# Changes to a minibinder against a Lactobacillus DUF2507 domain-containing protein

Target sequence: MKDNQEHLYFLNSLYRDCILPQILGTDDQDILYWAGKHVSRQYDLSDIDELPEFFDMAEFGTLKILKQKKHSALFELSGQTVSDRLDSGSEEFSLESGIIAECIERQTQTPTEASATINPKNHTVQITAQSD

Starting binder, 91 residues: SSFKFSKKLEEKLKDLDEFFFEHFTPKEIAKILLEDLGLSILEILVFLGKAAEEYAKEYNRKEIPEEFREYFKEILYEVFKIIEREEEEEQ

Predicted complex (target, then binder):
Amino acid sequence: MKDNQEHLYFLNSLYRDCILPQILGTDDQDILYWAGKHVSRQYDLSDIDELPEFFDMAEFGTLKILKQKKHSALFELSGQTVSDRLDSGSEEFSLESGIIAECIERQTQTPTEASATINPKNHTVQITAQSD
Amino acid sequence: SSFKFSKKLEEKLKDLDEFFFEHFTPKEIAKILLEDLGLSILEILVFLGKAAEEYAKEYNRKEIPEEFREYFKEILYEVFKIIEREEEEEQ
Repeated sequence: MKDNQEHLYFLNSLYRDCILPQILGTDDQDILYWAGKHVSRQYDLSDIDELPEFFDMAEFGTLKILKQKKHSALFELSGQTVSDRLDSGSEEFSLESGIIAECIERQTQTPTEASATINPKNHTVQITAQSD
Repeated sequence: SSFKFSKKLEEKLKDLDEFFFEHFTPKEIAKILLEDLGLSILEILVFLGKAAEEYAKEYNRKEIPEEFREYFKEILYEVFKIIEREEEEEQ
């Protein structure tokens, strides 16, 4: 019996971490960060509390809001999708960072940027957002 | 909508395979994906990846020939141009 989840997982990993970087070239992180901001606008993500459900639906991973302050927020991204990507050597999480940055910028009406830090031992990614 | 390639989305993508890339320019493809099929940016990124994967399978490698890489990148840039133009018009 074929498992559709295994095929979707495989396709996403091959596409996201092998094929898409070949298409986008050296600008891939900037392009994906920009695309993430547009994803946030297309799906009308303007409340930080909407992000965990969206990340689960899109299979980006399990997103936890670890800390939220007036000018910053800290997130942890984990789960099987993240673990598989990290095991294959990926360090690119600019799409997720752009989604988060734009969501917070729209919520606060304050310029916001985000970046990712990988913790390969724990198979997690920390995403830090900073607002002006 | 779902990002897991719902059965309906996969059926739409099947209909566009053989003549799609041979008969349309990157700009026309971008318009079809956004306007006729109503795909989101994420769905378009997945579509291009799936199209590239199918092409790579025919060449028995993960590698995509350079001319096809540029072709797919041009489609994506045309998508971005359409989206940016529409956002500017709404302001």

The site was mostly helical, with a hydrophobic stretch from target Leu14 to Leu24 and a mixed one from Asp27 to Gln42. All structures and shifts in binding were computed, not measured. Each mutant was made from the baseline, the best design up to then.

## Helices 4 and 5 along the site

Binder Gly49, in helix 4, was changed to Ser. Its contacts were unknown, as the starting design had no reliable pose. Of the two, the mutant was the better predicted binder, and it became the baseline. Ser49 packed on target Tyr15, perhaps filling a small gap while making the helix less flexible.

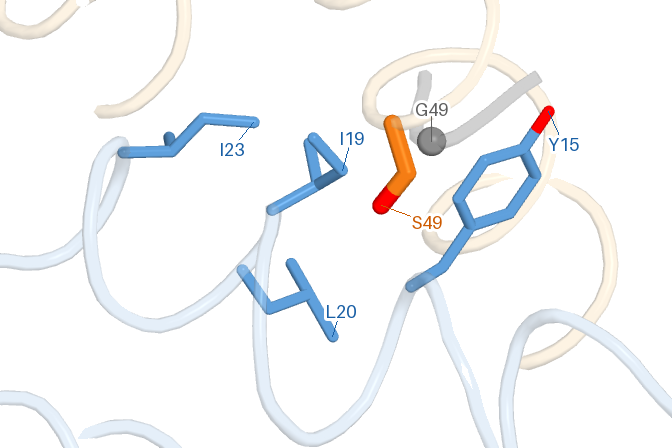
Gly49 to Ser near target Tyr15 and Ile19, with the old side chain gray, the new one orange and target residues blue. In every panel, a dashed line is a polar contact in that particular model; some don't hold up in repeat predictions, and the text doesn't count them.

Binder Glu84, in helix 5, packed on target Trp34 and His38 and hydrogen-bonded to His38. Changed to Asp, it probably gave about equal predicted binding, and the baseline stayed. The shorter acid lost the packing but kept the hydrogen bond, suggesting that this packing mattered little.

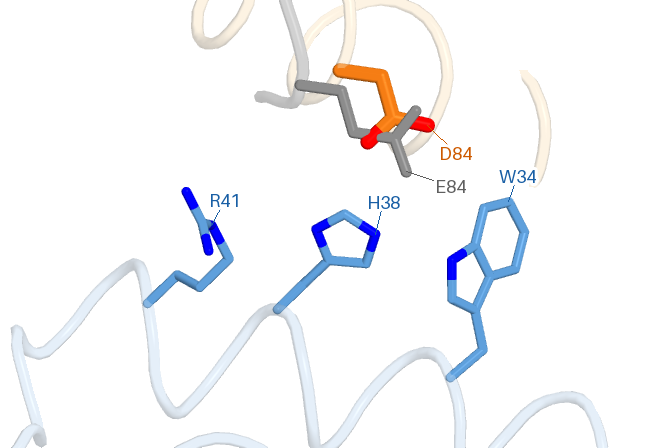
Glu84 to Asp near target Trp34, His38 and Arg41.

Helix 4 took two changes: Leu42 to Ala and Lys50 to Phe. The leucine had rested on target Val39 and Tyr43, the lysine on Tyr15. Severely impaired binding was predicted, with no dependable pose. Lost hydrophobic contact at 42 or an awkward ring at 50 could each have been responsible.

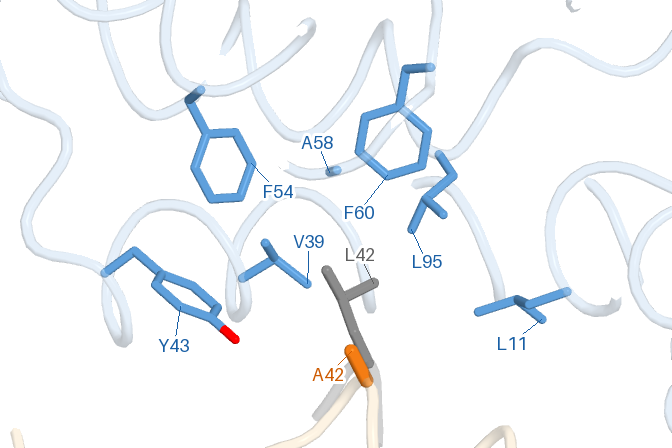
Leu42 to Ala, overlaid on the baseline pose, near target Val39, Tyr43 and Leu95.

Glu53 to Gln altered a helix 4 residue that hydrogen-bonded to target Tyr15 and packed on it and Ile19. Predicted binding was on par with the baseline, which stayed. The amide kept these contacts, so the negative charge seemed dispensable.

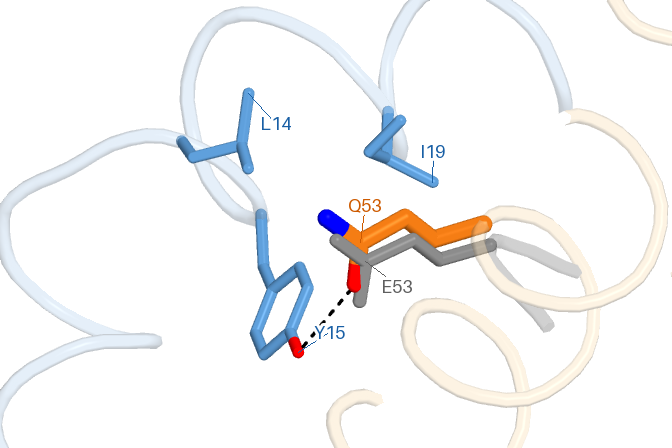
Glu53 to Gln near target Leu14, Tyr15 and Ile19.

Leu76, in helix 5, only grazed target Leu24 and was changed to His. The models suggested that this made a less potent binder. His76 did pack on Leu24, so contact alone did not explain the loss; a polar ring may have suited this greasy neighbour poorly.

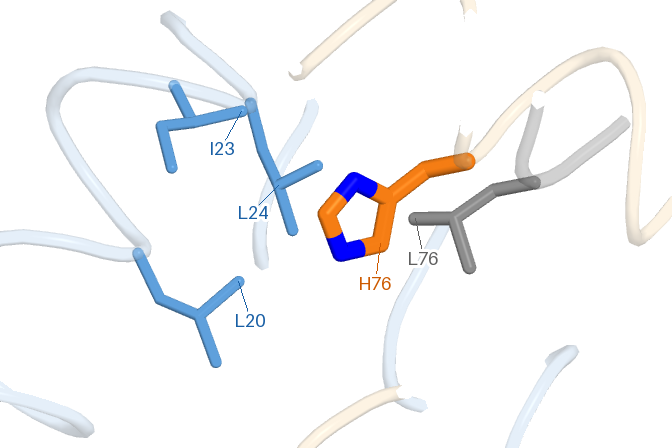
Leu76 to His near target Leu20, Ile23 and Leu24.

Ser49 to Leu enlarged the binder residue lying against target Tyr15. The change greatly hindered predicted binding and left the pose uncertain. There was probably too little room for a branched side chain, however hydrophobic.

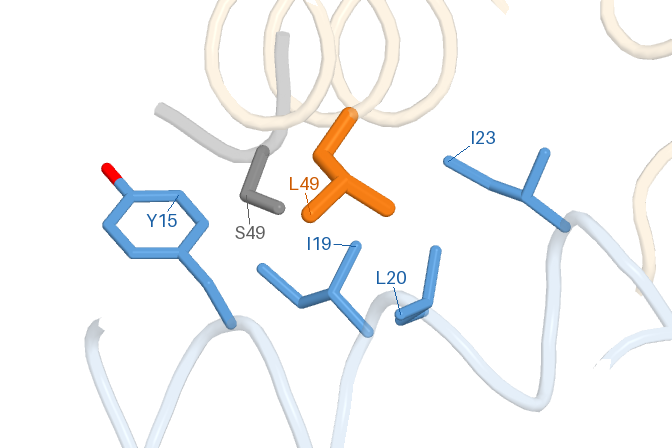
Ser49 to Leu near target Tyr15, Ile19 and Leu20.

## Binder loops and the helical face

One mutant combined Phe5 to Tyr and Glu63 to Gln, both in loops, with Arg69 to Val in helix 5. Phe5 had no lasting contact, Glu63 brushed target Gln22, and Arg69 packed on it. Between mutant and baseline, the predictions favored the baseline.

Tyr5 reached target Met57, Gln63 made no stable contact, and Val69 lay on Ile23. Binder Glu53 and Ile64 gained target Leu14 and Ile19 respectively, while Ala52 lost Ile23 and Lys73 lost Leu24. Those losses may have outweighed the gains, but no single change could be blamed.

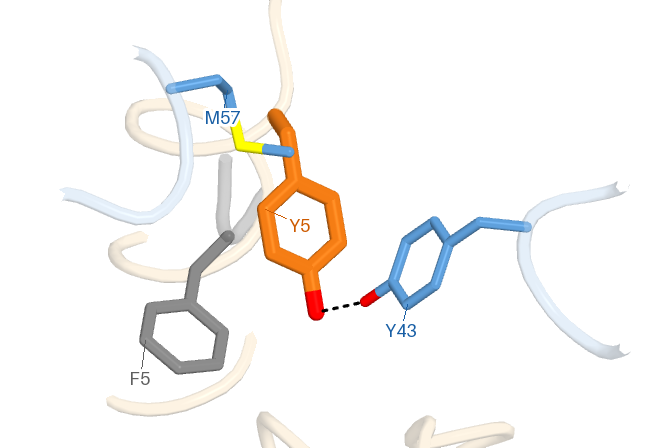
Phe5 to Tyr, with the old binder overlaid on the new pose, near target Tyr43 and Met57.

Leu48 to Phe and Ser49 to Gln in helix 4 came with Tyr77 to Leu in helix 5. Leu48 had skimmed target Ile23, Ser49 packed on Tyr15, and Tyr77 on Ile31. This mutant probably bound worse, by prediction, and had no settled pose. Crowding at 49 was plausible, though the other changes may have contributed.

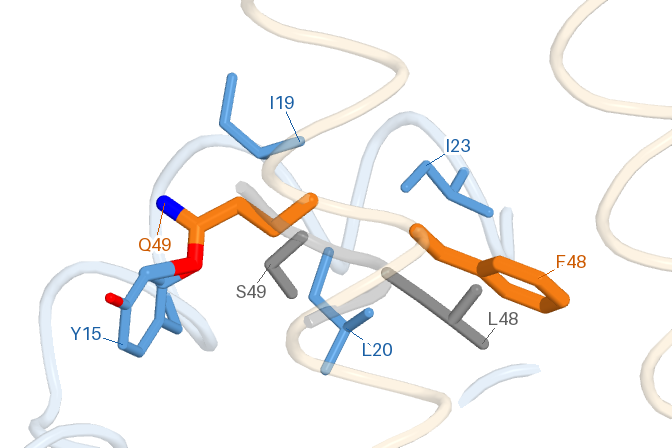
Ser49 to Gln and Leu48 to Phe near target Tyr15, Ile19 and Ile23.

Binder Leu42, against target Val39 and Tyr43, was changed to Trp. The computed consequence was impaired binding, without a trustworthy pose. The indole was probably too bulky for a space that accommodated leucine.

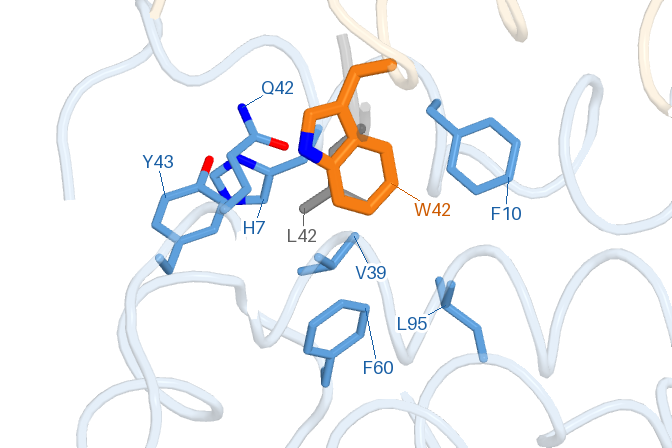
Leu42 to Trp near target Val39, Tyr43 and Leu95.

Ser49 to Gln was paired with Glu84 to Gln, altering the binder's contacts with target Tyr15 and with Trp34 and His38. Predicted binding was weaker than the baseline's, and the pose was unresolved. Crowding at 49 again fitted, but the lost charge at 84 was not tested separately.

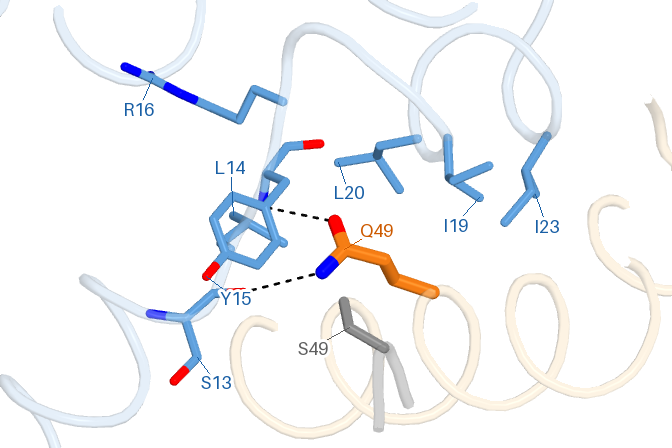
Ser49 to Gln near target Tyr15, Ile19 and Leu20.

Ser1 to Asp changed the binder's N-terminal loop, at a residue with no persistent target contact. The models suggested about equal potency, and the baseline stayed. Asp1 found no partner either, which probably left its charge irrelevant.

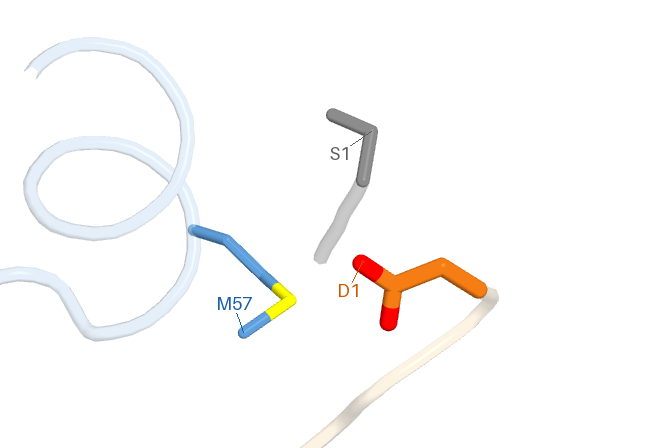
Ser1 to Asp, with the old binder overlaid on the new pose, and target Met57.

## Facing target Tyr15 to Tyr43

Helix 5 received Arg69 to Met and Lys73 to Ile. Arg69 had packed on target Gln22, and Lys73 on Ile23 and Leu24. The pair badly hindered predicted binding, and no reliable pose emerged. Long basic side chains can pack with their stems while keeping their tips in water, which may have suited this edge better.

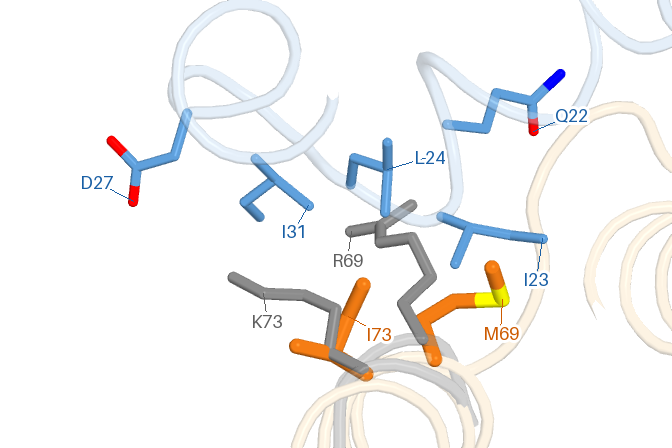
Lys73 to Ile and Arg69 to Met, overlaid on the baseline pose, near target Gln22, Ile23, Leu24 and Asp27.

Phe5 to Asn, Ser49 to Tyr and Phe80 to Trp were combined. Phe5 had no regular partner, Ser49 met target Tyr15, and Phe80, in helix 5, lay on Trp34 and Ala35. Of the two designs, the baseline was by far the better predicted binder. The mutant could not be placed with confidence, consistent with excess bulk at 49, although no change was isolated.

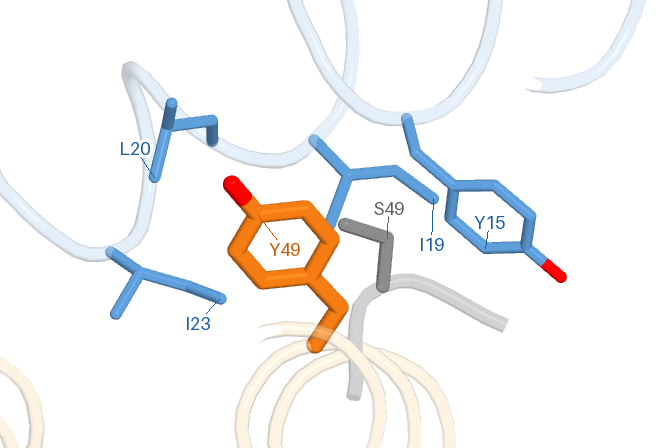
Ser49 to Tyr near target Tyr15, Ile19 and Ile23.

Leu42 to Arg and Ala52 to His replaced helix 4 residues that packed on target Val39 and Tyr43, and on Ile23, respectively. Modelled binding was much worse, with no clear pose. Both changes put polar groups against hydrophobic surface, and either could have been costly.

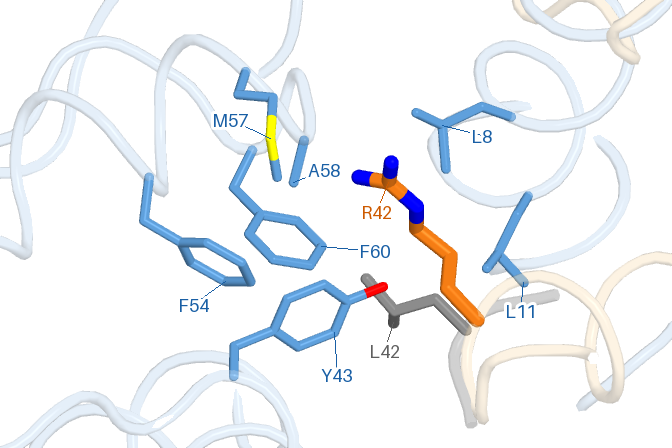
Leu42 to Arg, overlaid on the baseline pose, near target Leu11, Tyr43 and Phe60.

Phe80 to Tyr added a hydroxyl to the binder ring on target Trp34 and Ala35. No net effect on binding was predicted, and the baseline stayed. Tyr80 kept only Trp34. Binder Ile41 gained packing on Trp34 but lost a backbone hydrogen bond to target Gln42, while binder Leu42 reached target Leu95. These shifts may have cancelled out.

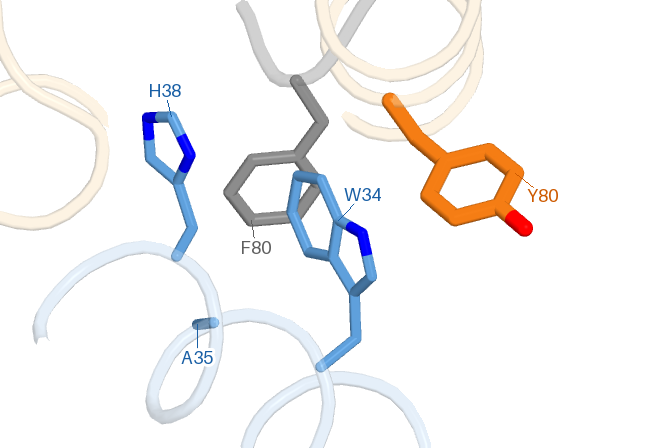
Phe80 to Tyr near target Trp34, Ala35 and His38.

Tyr77 to Phe and Phe80 to Arg changed the helix 5 rings lying on target Ile31 and on Trp34 and Ala35, respectively. Predicted binding was far stronger than the baseline's, and this mutant replaced it.

Phe77 packed on target Asp27 and Ile31, while Arg80 lay on Trp34 and formed a salt bridge with Asp30. Dropping a hydroxyl beside Ile31 and adding a positive charge near an acid could both have helped. Binder Ile41 and Leu42 shifted as they had with Tyr80, so those shifts seemed an unlikely explanation.

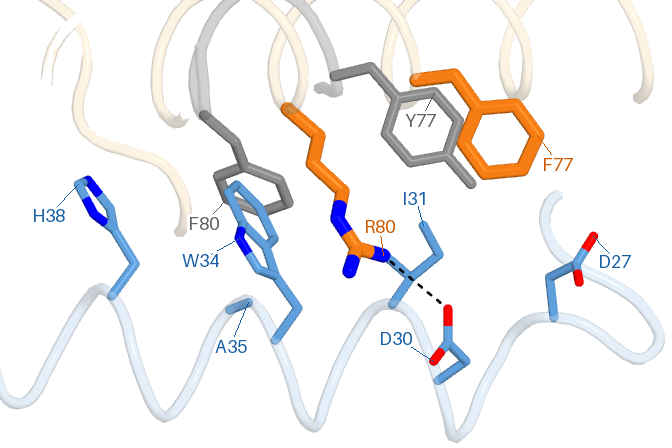
Phe80 to Arg and Tyr77 to Phe near target Asp27, Asp30, Ile31 and Trp34.

## The N-terminal loop and the helical contacts

Binder Phe3, a loop residue with no consistent target contact, was changed to Ala. Predicted potency was about unchanged, and the baseline stayed. Ala3 also lacked a partner, so the ring had apparently contributed little.

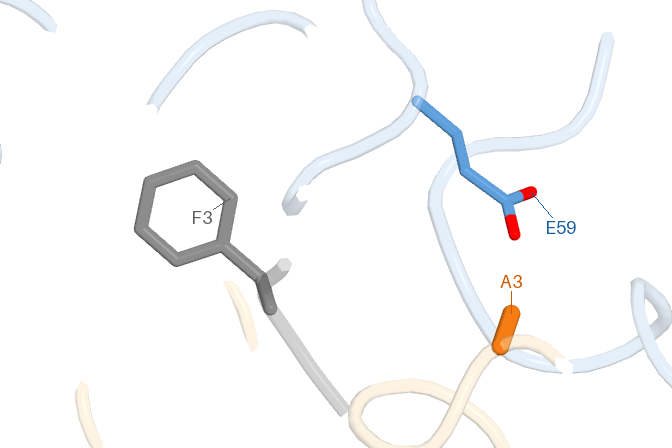
Phe3 to Ala, with the old binder overlaid on the new pose, and target Glu59.

Phe5 to Tyr in the loop accompanied Ala52 to Phe and Glu53 to Tyr in helix 4. Phe5 had brushed target Glu6, and Ala52 had grazed Ile19 and Ile23. Glu53 had packed on Leu14 and Tyr15, hydrogen-bonding to the latter. Together the changes helped predicted binding, and the mutant became the baseline.

The pose shifted: Phe52 packed on target Ile19 and Ile23, Tyr53 on Leu14 and Ile19, and Tyr5 had no steady partner. The hydrogen bond from position 53 disappeared, as did binder Ile64's backbone bond to target Gln22. Fuller hydrophobic coverage probably compensated, though no change was tested alone.

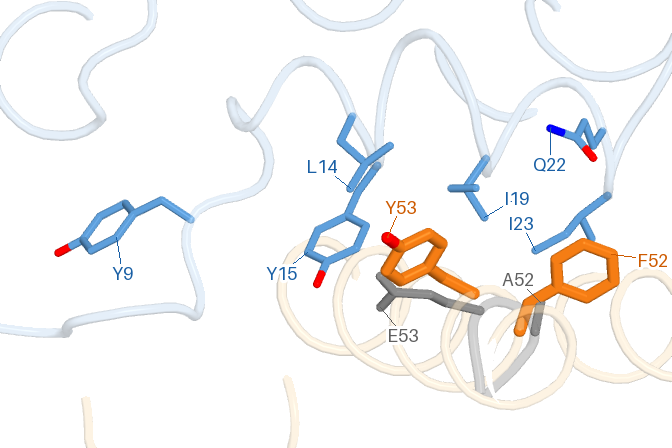
Glu53 to Tyr and Ala52 to Phe near target Leu14, Tyr15, Ile19 and Ile23.

Binder Arg80, paired with target Asp30 and resting on Trp34, was changed to Lys. Neither design was clearly the better predicted binder, so Arg was kept. Lys80 packed on Ile31 and Trp34 without the salt bridge, suggesting that this bridge was not essential.

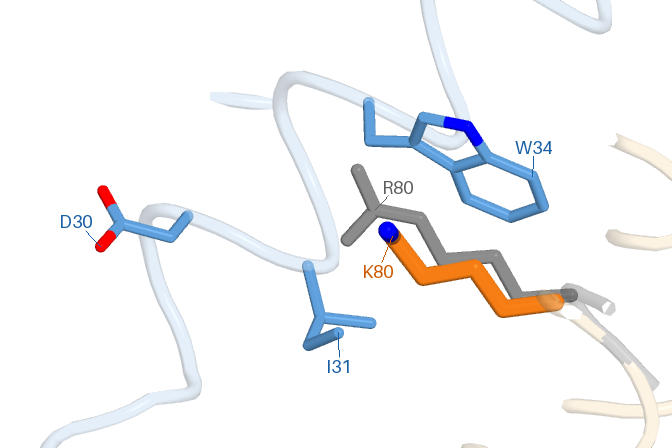
Arg80 to Lys near target Asp30, Ile31 and Trp34.

## The whole interface

The best design carried Phe5 to Tyr, Gly49 to Ser, Ala52 to Phe, Glu53 to Tyr, Tyr77 to Phe and Phe80 to Arg. It had a confidently modelled interface and was predicted to bind far better than the start.

Final binder: SSFKYSKKLEEKLKDLDEFFFEHFTPKEIAKILLEDLGLSILEILVFLSKAFYEYAKEYNRKEIPEEFREYFKEILFEVRKIIEREEEEEQ

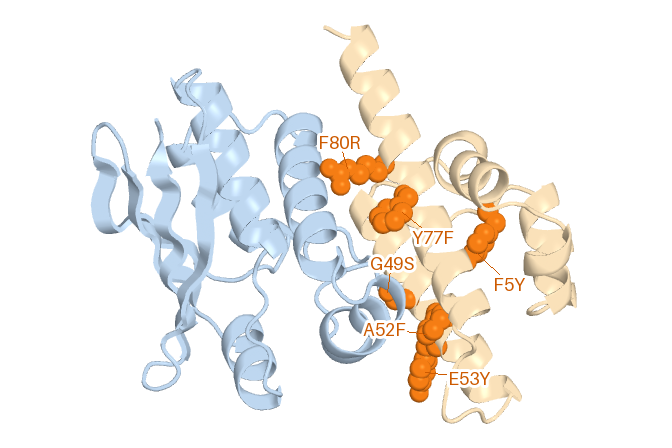
The final complex, with the target pale blue, the binder pale orange and side chains differing from the start as orange spheres.

On helix 4, the predictions favored a small serine at 49 against target Tyr15 and Ile19, and a mid-sized leucine at 42 against Val39 and Leu95. Aromatic rings at 52 and 53, introduced together, covered target Leu14, Ile19 and Ile23. Binder Ile41, Leu45 and Lys50 added packing.

On helix 5, they favored hydrophobic Leu76 and Phe77 against target Leu24 and Ile31, among long basic residues: Arg69 on target Gln22, Lys73 paired with Asp27, and Arg or Lys at 80 on Trp34. Binder Glu84 and Glu87 supplied polar contacts to target Trp34, His38 and Arg41.

The predictions argued against anything larger than serine at 49, tryptophan at 42, histidine at 76, and replacing both Arg69 and Lys73 with hydrophobic residues. Changes at positions 1 and 3 made little computed difference.